# Minibinder substitutions against a pentatricopeptide repeat protein

The target is a pentatricopeptide repeat-containing protein from Lamiales, possibly a single domain of it.

Target sequence: MPISISITRYSSFLIALKTPDCSLKRLLLFSTCSSVAAENFLTHLQKDESNVEKNLDAVSAKLDSRCITQVLERCAIDKPKLGVRFFIWAALHPTYRHTSYMYEKACKLLDVERNPRVITDVIDEYRAEGFVVSVKMFKVVLNLLRAAKDANLGLWV

Starting binder: NEDEEEEEKDVEAIRRELRRGELGSRELENLDVKVALFRVRRLFRPRLPEGDREEVDRLFYEEIRRVNAQ

Here is the predicted structure of the unmutated complex.
């Protein structure tokens, strides 16, 4: 179905891109690239639930905290187990590392604090699929569970 | 399998303490996290080489102590 594009909506976006302010241009382009990367990951997450990590390995998009946040926000709506699998997969990536803030954010977005079973269900899926597990994966899961508890006790001195 | 039996004993011990009223309100808030920790250890441990199992156990007990201290 052809869609008529409102010039008014695109005019605001195009004017921002045409400004001489390189900092604003860079921020808009960076945000757009993260959204494109997130859509790419989401498309591959939905292809075949029995080959999630293999499908993710095929994505050539860059991993960063904005992209990961957007993927998790979308997964949290109706497929939180896919969100957990994505988060663990990203933690094992050779050129990306989750920060403490990302663990806290993932716990809140995927509601791990109130439903830690989402994590154990994912691990049961790995077992059923014959997925090779590792100590590094175990550390990621521990950090996620710790972050879920620490988020409730975020009263540091 | 033997890891399933070990997990059931650990979970049952926690349930027994709860039924006896030995768990306070903060410890009740930690119960789901502890159950998840025991189950995660049970699911990972048997699929790892022996040296990695020792590291998993070390990490697990360290985290349990941390949760109990809260």
């Amino acid at each position: 179905m052809p869609i008529s594009i409102s010039i008014t909506r695109y005019s605001s976006f195009l004017i921002a891109l045409k400004t001489p302010d390189c900092s604003l241009k860079r921020l808009l382009l960076f945000s757009t690239c993260s959204s494109v990367a997130a859509e790419n990951f989401l498309t591959h997450l939905q292809k075949d639930e029995s080959n999630v990590e293999k499908n993710l390995d095929a994505v050539s998009a860059k991993l960063d905290s904005r992209c990961i946040t957007q993927v998790l926000e979308r997964c949290a709506i109706d497929k939180p187990k896919l969100g957990v699998r994505f988060f663990i997969w990203a933690a094992l990536h050779p050129t990306y590392r989750h920060t403490s803030y990302m663990y806290e954010k993932a716990c809140k977005l995927l509601d791990v604090e109130r439903n830690p079973r989402v994590i154990t269900d994912v691990i049961d899926e790995y077992r059923a699929e014959g997925f090779v597990v590792s100590v590094k994966m175990f550390k990621v899961v521990l950090n996620l569970l710790r972050a879920a508890k620490d988020a409730n006790l975020g009263l540091w001195v | 399998n033997e890891d399933e039996e070990e997990e059931e004993k650990d979970v049952e011990a926690i349930r027994r303490e709860l039924r006896r009223g030995e768990l306070g309100s903060r410890e009740l808030e930690n119960l789901d996290v502890k159950v998840a920790l025991f189950r995660v250890r049970r699911l990972f441990r048997p699929r790892l080489p022996e040296g990695d199992r020792e590291e998993v156990d070390r990490l697990f007990y360290e985290e349990i102590r941390r949760v109990n201290a809260q």

All structures here, and every gain or loss in binding, are computed predictions that no experiment has checked.

## Helices 3 and 4 around target Leu145 and Phe138

The first mutant combines D32E, R39T and F60V, and it ranks lower than the starting design, which serves as the parent. On binder helix 3, Asp32 grazes target Pro116 whereas Glu32 makes no lasting contact, and Thr39 rests on target Thr120 as Arg39 does. On helix 4, Val60 meets target Phe138, which Phe60 only brushes. Binder Glu63 gains target Leu142, while Gln70 loses target Lys149. These mixed changes single out no culprit, and the parent stays.

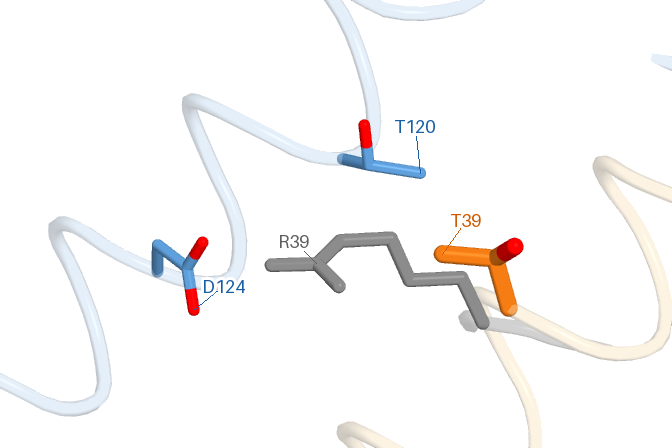
R39T beside target Thr120 and Asp124, with the old side chain in gray, the new one in orange and target residues in blue. Here and below, any dashes link polar atoms that lie close in one sampled model; the text goes by what most predictions agree on, which may be fewer bonds.

A36I on its own ranks higher than the parent. Ala36, on binder helix 3, touches only target Leu145, while Ile36 keeps that contact and also reaches Pro116. A larger, branched hydrocarbon probably fills the space between these nonpolar residues better than a methyl group can. Binder Leu37 loses its hold on Leu145, apparently an affordable price. This mutant becomes the parent.

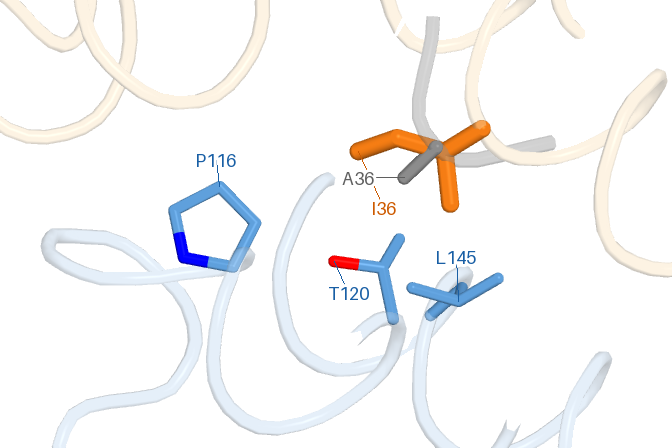
A36I with target Pro116, Thr120 and Leu145.

With L59F, the design is expected to be a weaker binder. Leu59, on helix 4, lies against target Phe138 and Lys139, and Phe59 keeps both while adding Val135. The contacts alone do not explain the loss, though a rigid ring may fit here less comfortably than leucine. Leu59 is retained.

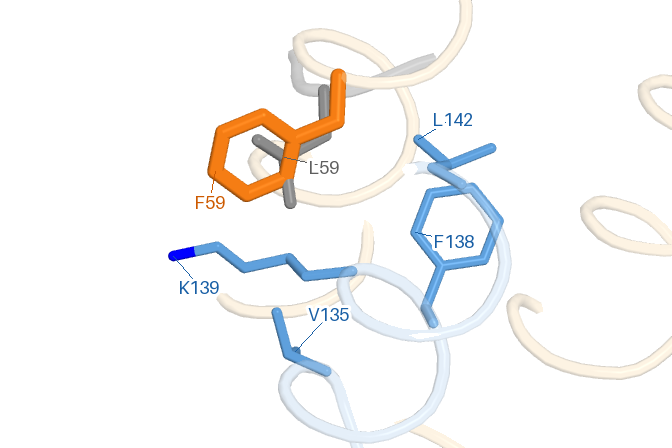
L59F among target Val135, Phe138, Lys139 and Leu142.

## The loop before helix 3

L28D is predicted to be harmless, ranking about level with the parent. Neither Leu28 nor Asp28 in this binder loop stays in touch with the target, which is probably why a new charge matters so little in this pose. The substitution is not kept.

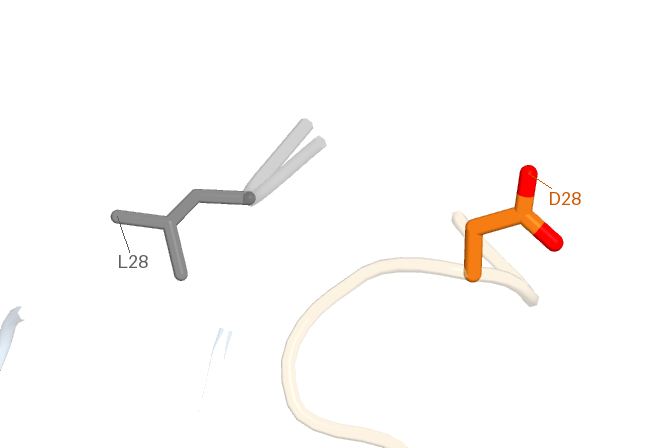
L28D, with the old binder superimposed on the new pose and no target residue near enough to draw.

## Helix 3 at target Ile123 and Val133

The mutant carrying L18M, V40F and F44Y ranks far lower. Position 18, on binder helix 1, is out of contact before and after. Val40 sits against target Ile123, Phe138 and Val141, and the bulkier Phe40 adds Val133. Phe44 nestles among target Val133, Met137, Phe138 and Val141, but Tyr44 keeps only Val133 of these, leaning on Arg127 and hydrogen bonding to the backbone of Ile123 and Arg127.

The binder also moves. Its Leu43 leaves target Ile123 and its Leu48 leaves Val133 and Ser134, although Asp32 and Leu37 gain contacts. Crowding at position 40 and a hydroxyl at 44 could each disrupt the nonpolar fit, and this mutant cannot separate them. None of its substitutions is kept.

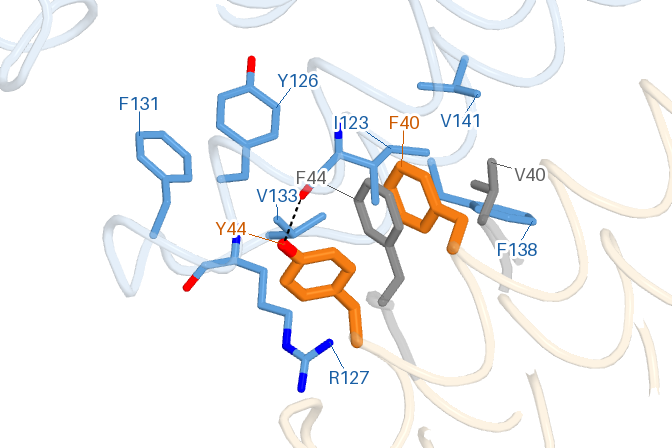
F44Y and V40F with target Ile123, Tyr126, Arg127, Phe131, Val133, Phe138 and Val141.

## Along helix 4, from target Val135 to Asp150

E55M leaves the ranking essentially unchanged. Binder Glu55 and Met55 both lie against target Val135, so a more hydrophobic side chain finds no new partner. Binder Arg47 picks up a hydrogen bond to the backbone of target Phe131, without evident benefit. The parent keeps Glu55.

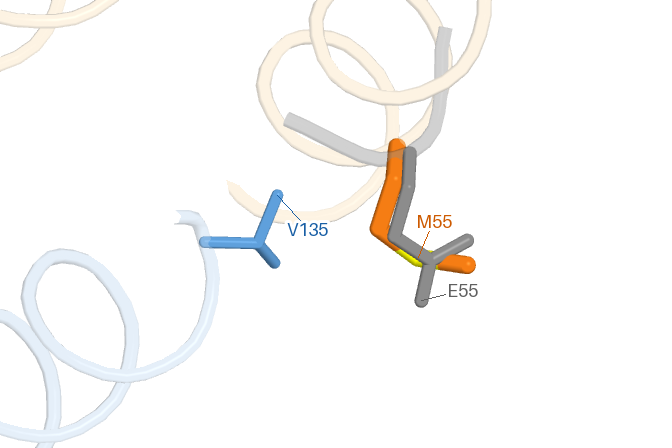
E55M next to target Val135.

R66E is computed to be unfavorable. Arg66, late in binder helix 4, rests against target Arg146 despite their shared positive charge, so reversing the charge might look attractive. Yet Glu66 holds no contact with the target at all. The shorter side chain probably gives up useful packing, and nearby target Asp150 may repel it. Arg66 stays.

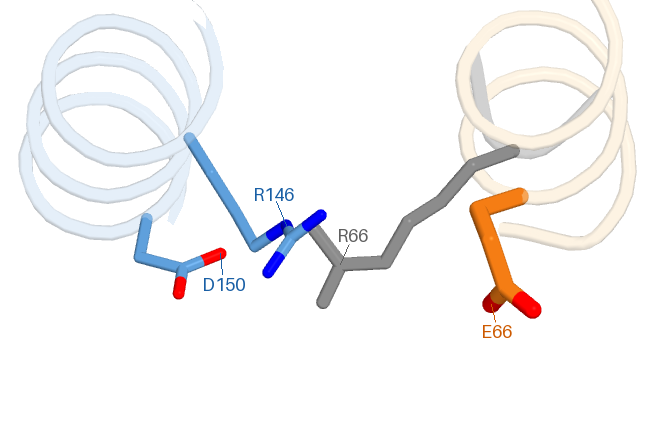
R66E near target Arg146 and Asp150.

Together, S25Q, D52N and R66Y rank about the same as the parent. Position 25, on binder helix 2, remains clear of the target, and Asn52 touches target Val135 just as Asp52 does. Tyr66 lies against Arg146 and Asp150 and hydrogen bonds to the latter, while binder Glu29 gains target Trp156 and Glu63 gains Arg146. This suggests that position 66 needs reach more than a positive charge, though the accompanying substitutions blur the comparison. The parent is unchanged.

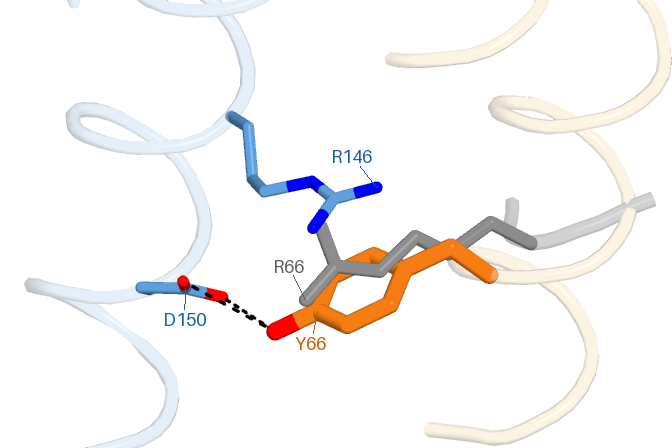
R66Y with target Arg146 and Asp150.

## The surface around target Phe138 and Leu145

F44K is far inferior by the score. Binder Phe44 is surrounded by target Val133, Met137, Phe138 and Val141, whereas the lysine mutant cannot be placed on the target with any confidence, so it has no reliable contacts to compare. Losing the ring and bringing a charge into a greasy pocket plausibly removes a main anchor. Phe44 is retained.

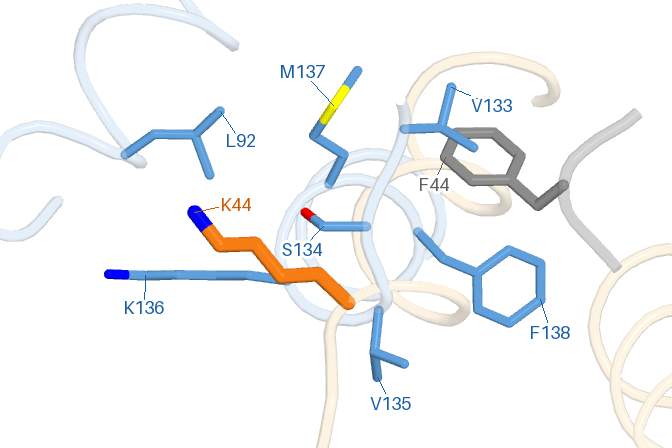
F44K, superimposed on the parent's pose, with target Leu92 and the stretch from Val133 to Phe138.

A mutant with V33T, D52E and L59E is expected to bind more weakly. Val33, on binder helix 3, leans on target Lys149, which the more polar Thr33 only skims. Glu52 keeps the contact with target Val135, and Glu59 still lies against Phe138 and Lys139. Binder Glu55 even gains a salt bridge to Lys139. A carboxylate beside the Phe138 ring may be costly, as may the looser contact at position 33, but neither is tested alone. All are dropped.

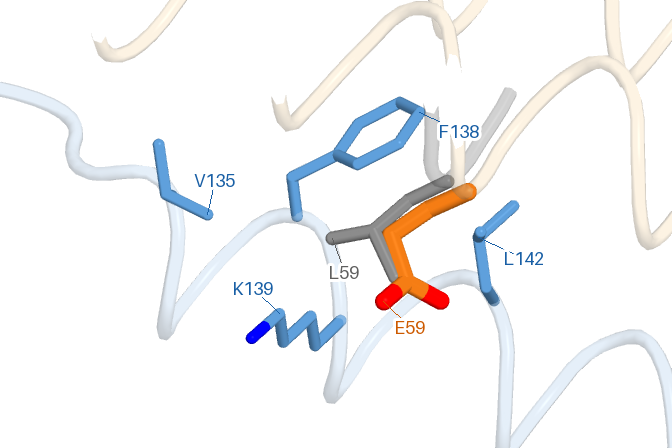
L59E among target Val135, Phe138, Lys139 and Leu142.

The combination of E22W, S25H and L37K also ranks lower. Positions 22 and 25, on binder helix 2, stay off the target. Leu37 lightly touches target Leu142 and Leu145, while Lys37 presses on Leu145 as the binder settles differently. Binder Val33 trades target Lys149 for Pro116 and Leu145, and Ile36 gains Arg117. A charge beside these leucines is a plausible cause, although the helix 2 substitutions could act through the fold. The parent stands.

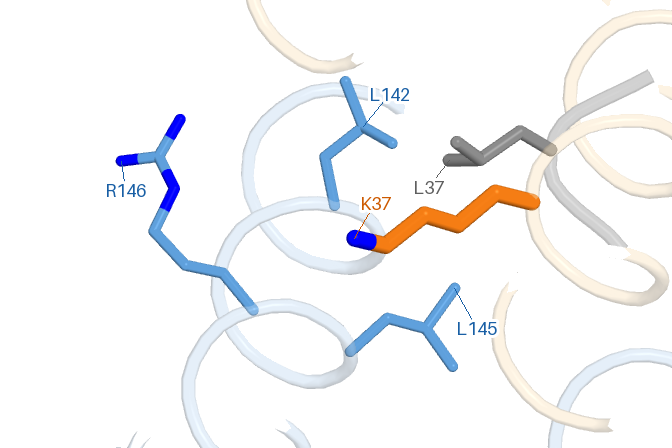
L37K near target Leu142, Leu145 and Arg146.

F44W is predicted to be harmful. Binder Trp44 keeps the target partners of Phe44, adds Ile123 and Tyr126, and hydrogen bonds to the backbone of Ser134. Binder Arg47 also leaves the like-charged target Arg127. On contacts alone this looks like a gain, so they do not account for the result. The pocket may simply suit the smaller, wholly nonpolar ring, which would fit the lysine and tyrosine mutants too. Phe44 stays.

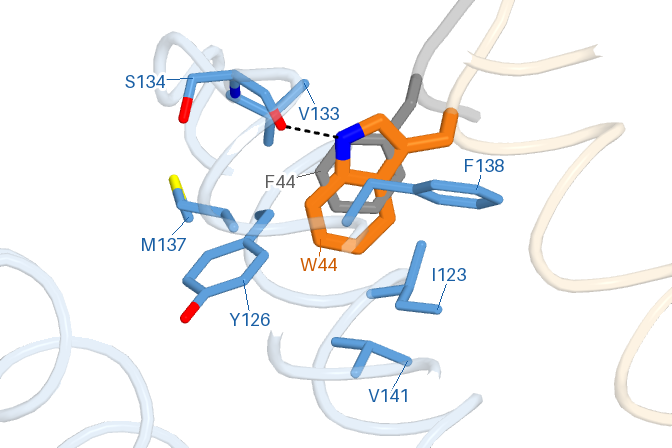
F44W with target Ile123, Tyr126, Val133, Ser134, Met137, Phe138 and Val141.

## Helix 2 and the adjoining loop

L28R is computed to be neutral. Like leucine and aspartate, arginine finds no stable partner from this loop position. Binder Arg47 moves from target Arg127 to hydrogen bond with the Phe131 backbone, again without a net gain. Leu28 remains.

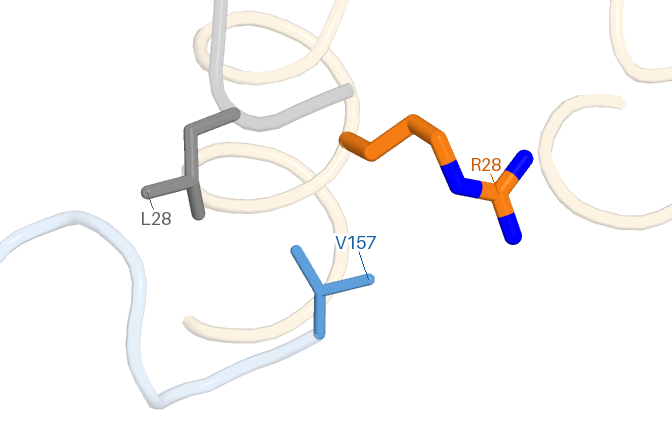
L28R near target Val157, with the old binder superimposed on the new pose.

S25P ranks alongside the parent. Neither serine nor proline at this helix 2 position engages the target, and the only new contact is between binder Arg47 and target Val133. Proline often disturbs helices but seems tolerated here. It is not carried forward.

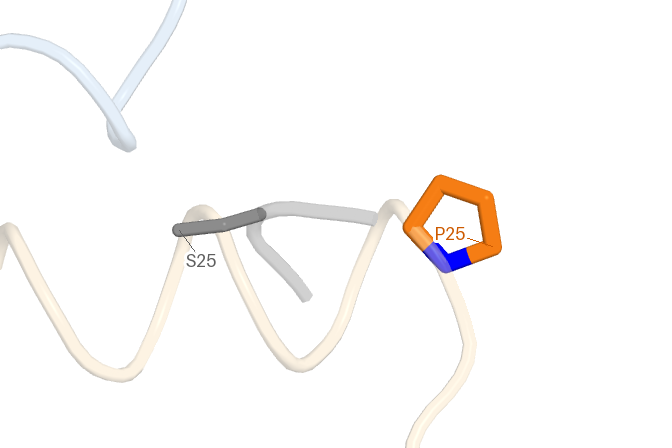
S25P, with the old binder overlaid on the new pose and no target residue close enough to show.

S25N likewise makes no appreciable difference to predicted binding. One small polar side chain replaces another at a binder position that does not touch the target, and Ser25 is kept.

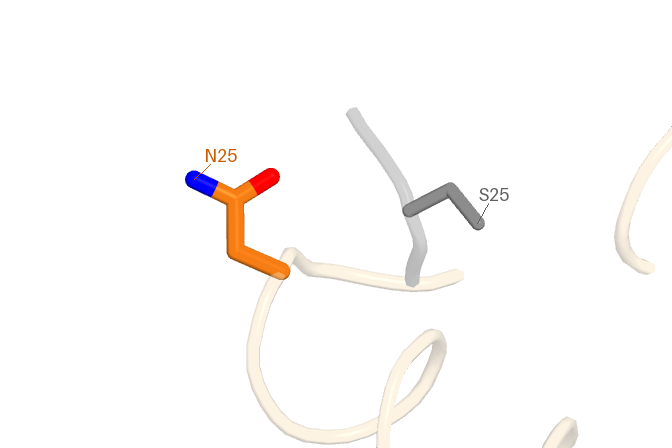
S25N, with the old binder aligned to the new pose and no target residue within drawing range.

## The two ends of helix 3

The mutant with E29S, L43G and E50P is superior by the score. In the loop before helix 3, Glu29 has no regular partner and Ser29 grazes target Lys149. Leu43 rests on target Ile123, whereas Gly43 only brushes Ile123 and Arg127. Position 50, on helix 4, stays out of contact.

The binder repositions, bringing its Leu28 against target Pro116 and Ala148. Its Arg47 leaves Arg127 and hydrogen bonds to the Phe131 backbone, a change that brings no gain in the L28R mutant. Removing the Leu43 side chain may let the helix settle into a better position, but no single substitution can be credited. This mutant becomes the parent.

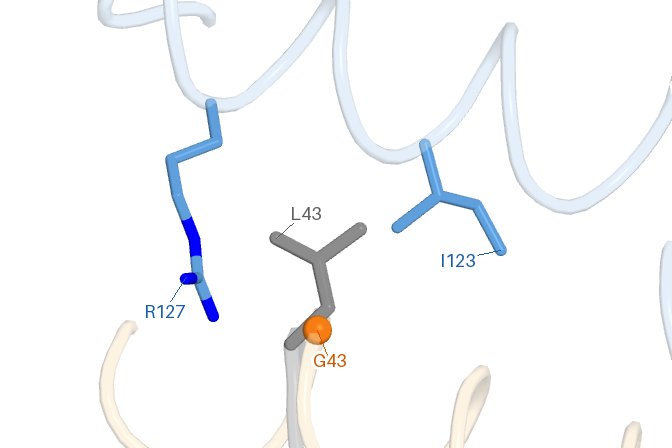
L43G beside target Ile123 and Arg127.

Against that parent, L28S, D52Y and V56L together are expected to give a much weaker binder. Leu28 now lies against target Glu113, Pro116 and Ala148, and Ser28 loses them all. On helix 4, Tyr52 and Leu56 keep their predecessors' contacts with target Val135 and Phe138, respectively. Binder Val33 loses target Lys149, and new contacts from Ile36, Leu48 and Glu55 do not compensate.

Position 28 tolerates substitution in the earlier pose but may matter once it faces the target. The added bulk at positions 52 and 56 could also be responsible. None of these substitutions is kept.

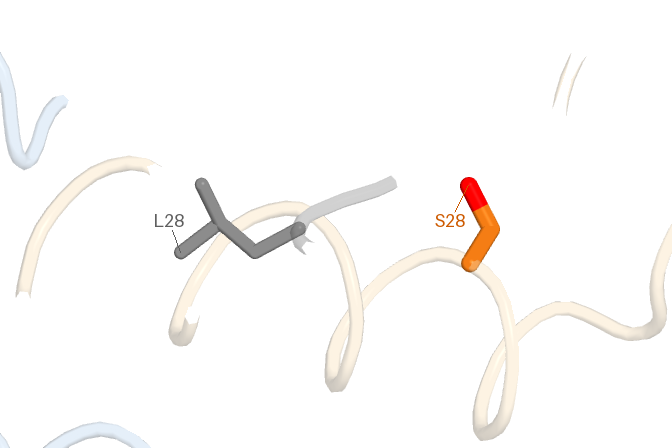
L28S, with the old binder superimposed on the new pose and no target residue near enough to draw.

## What this target wants from a binder

The best design carries A36I, E29S, L43G and E50P. It ranks far higher than the starting design, and its interface is predicted with confidence.

Final binder: NEDEEEEEKDVEAIRRELRRGELGSRELSNLDVKVILFRVRRGFRPRLPPGDREEVDRLFYEEIRRVNAQ

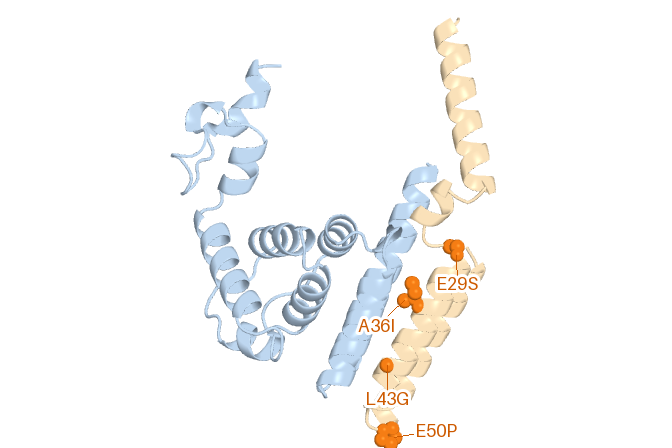
The final complex, with the target in pale blue, the binder in pale orange and side chains that differ from the start as orange spheres.

The predictions favor a nonpolar core with closely fitted side chains. Binder position 44 wants phenylalanine, set among target Ile123, Val133, Met137, Phe138 and Val141. Position 36 does better with isoleucine than alanine, spanning target Pro116 and Leu145. Binder Val40, Val56 and Leu59 surround target Phe138, and Leu28 covers Pro116 and Ala148, though the evidence for Val40, Val56 and Leu28 comes from combined substitutions.

At the polar edge, the modelled design pairs binder Asn30 with target Lys149, Glu63 with Arg146, and Arg47 with the Phe131 backbone. Position 66 appears to need a long side chain that reaches Arg146 and Asp150, such as arginine or possibly tyrosine. Position 25 is permissive, and Gly43 is favored in the company of Ser29 and Pro50.

The predictions argue against lysine or tryptophan at position 44, phenylalanine at 59 and glutamate at 66, and less firmly against charges at 37 and 59. Extra bulk is favored at position 36, where there seems to be room, but a longer list of contacts does not by itself mean stronger predicted binding.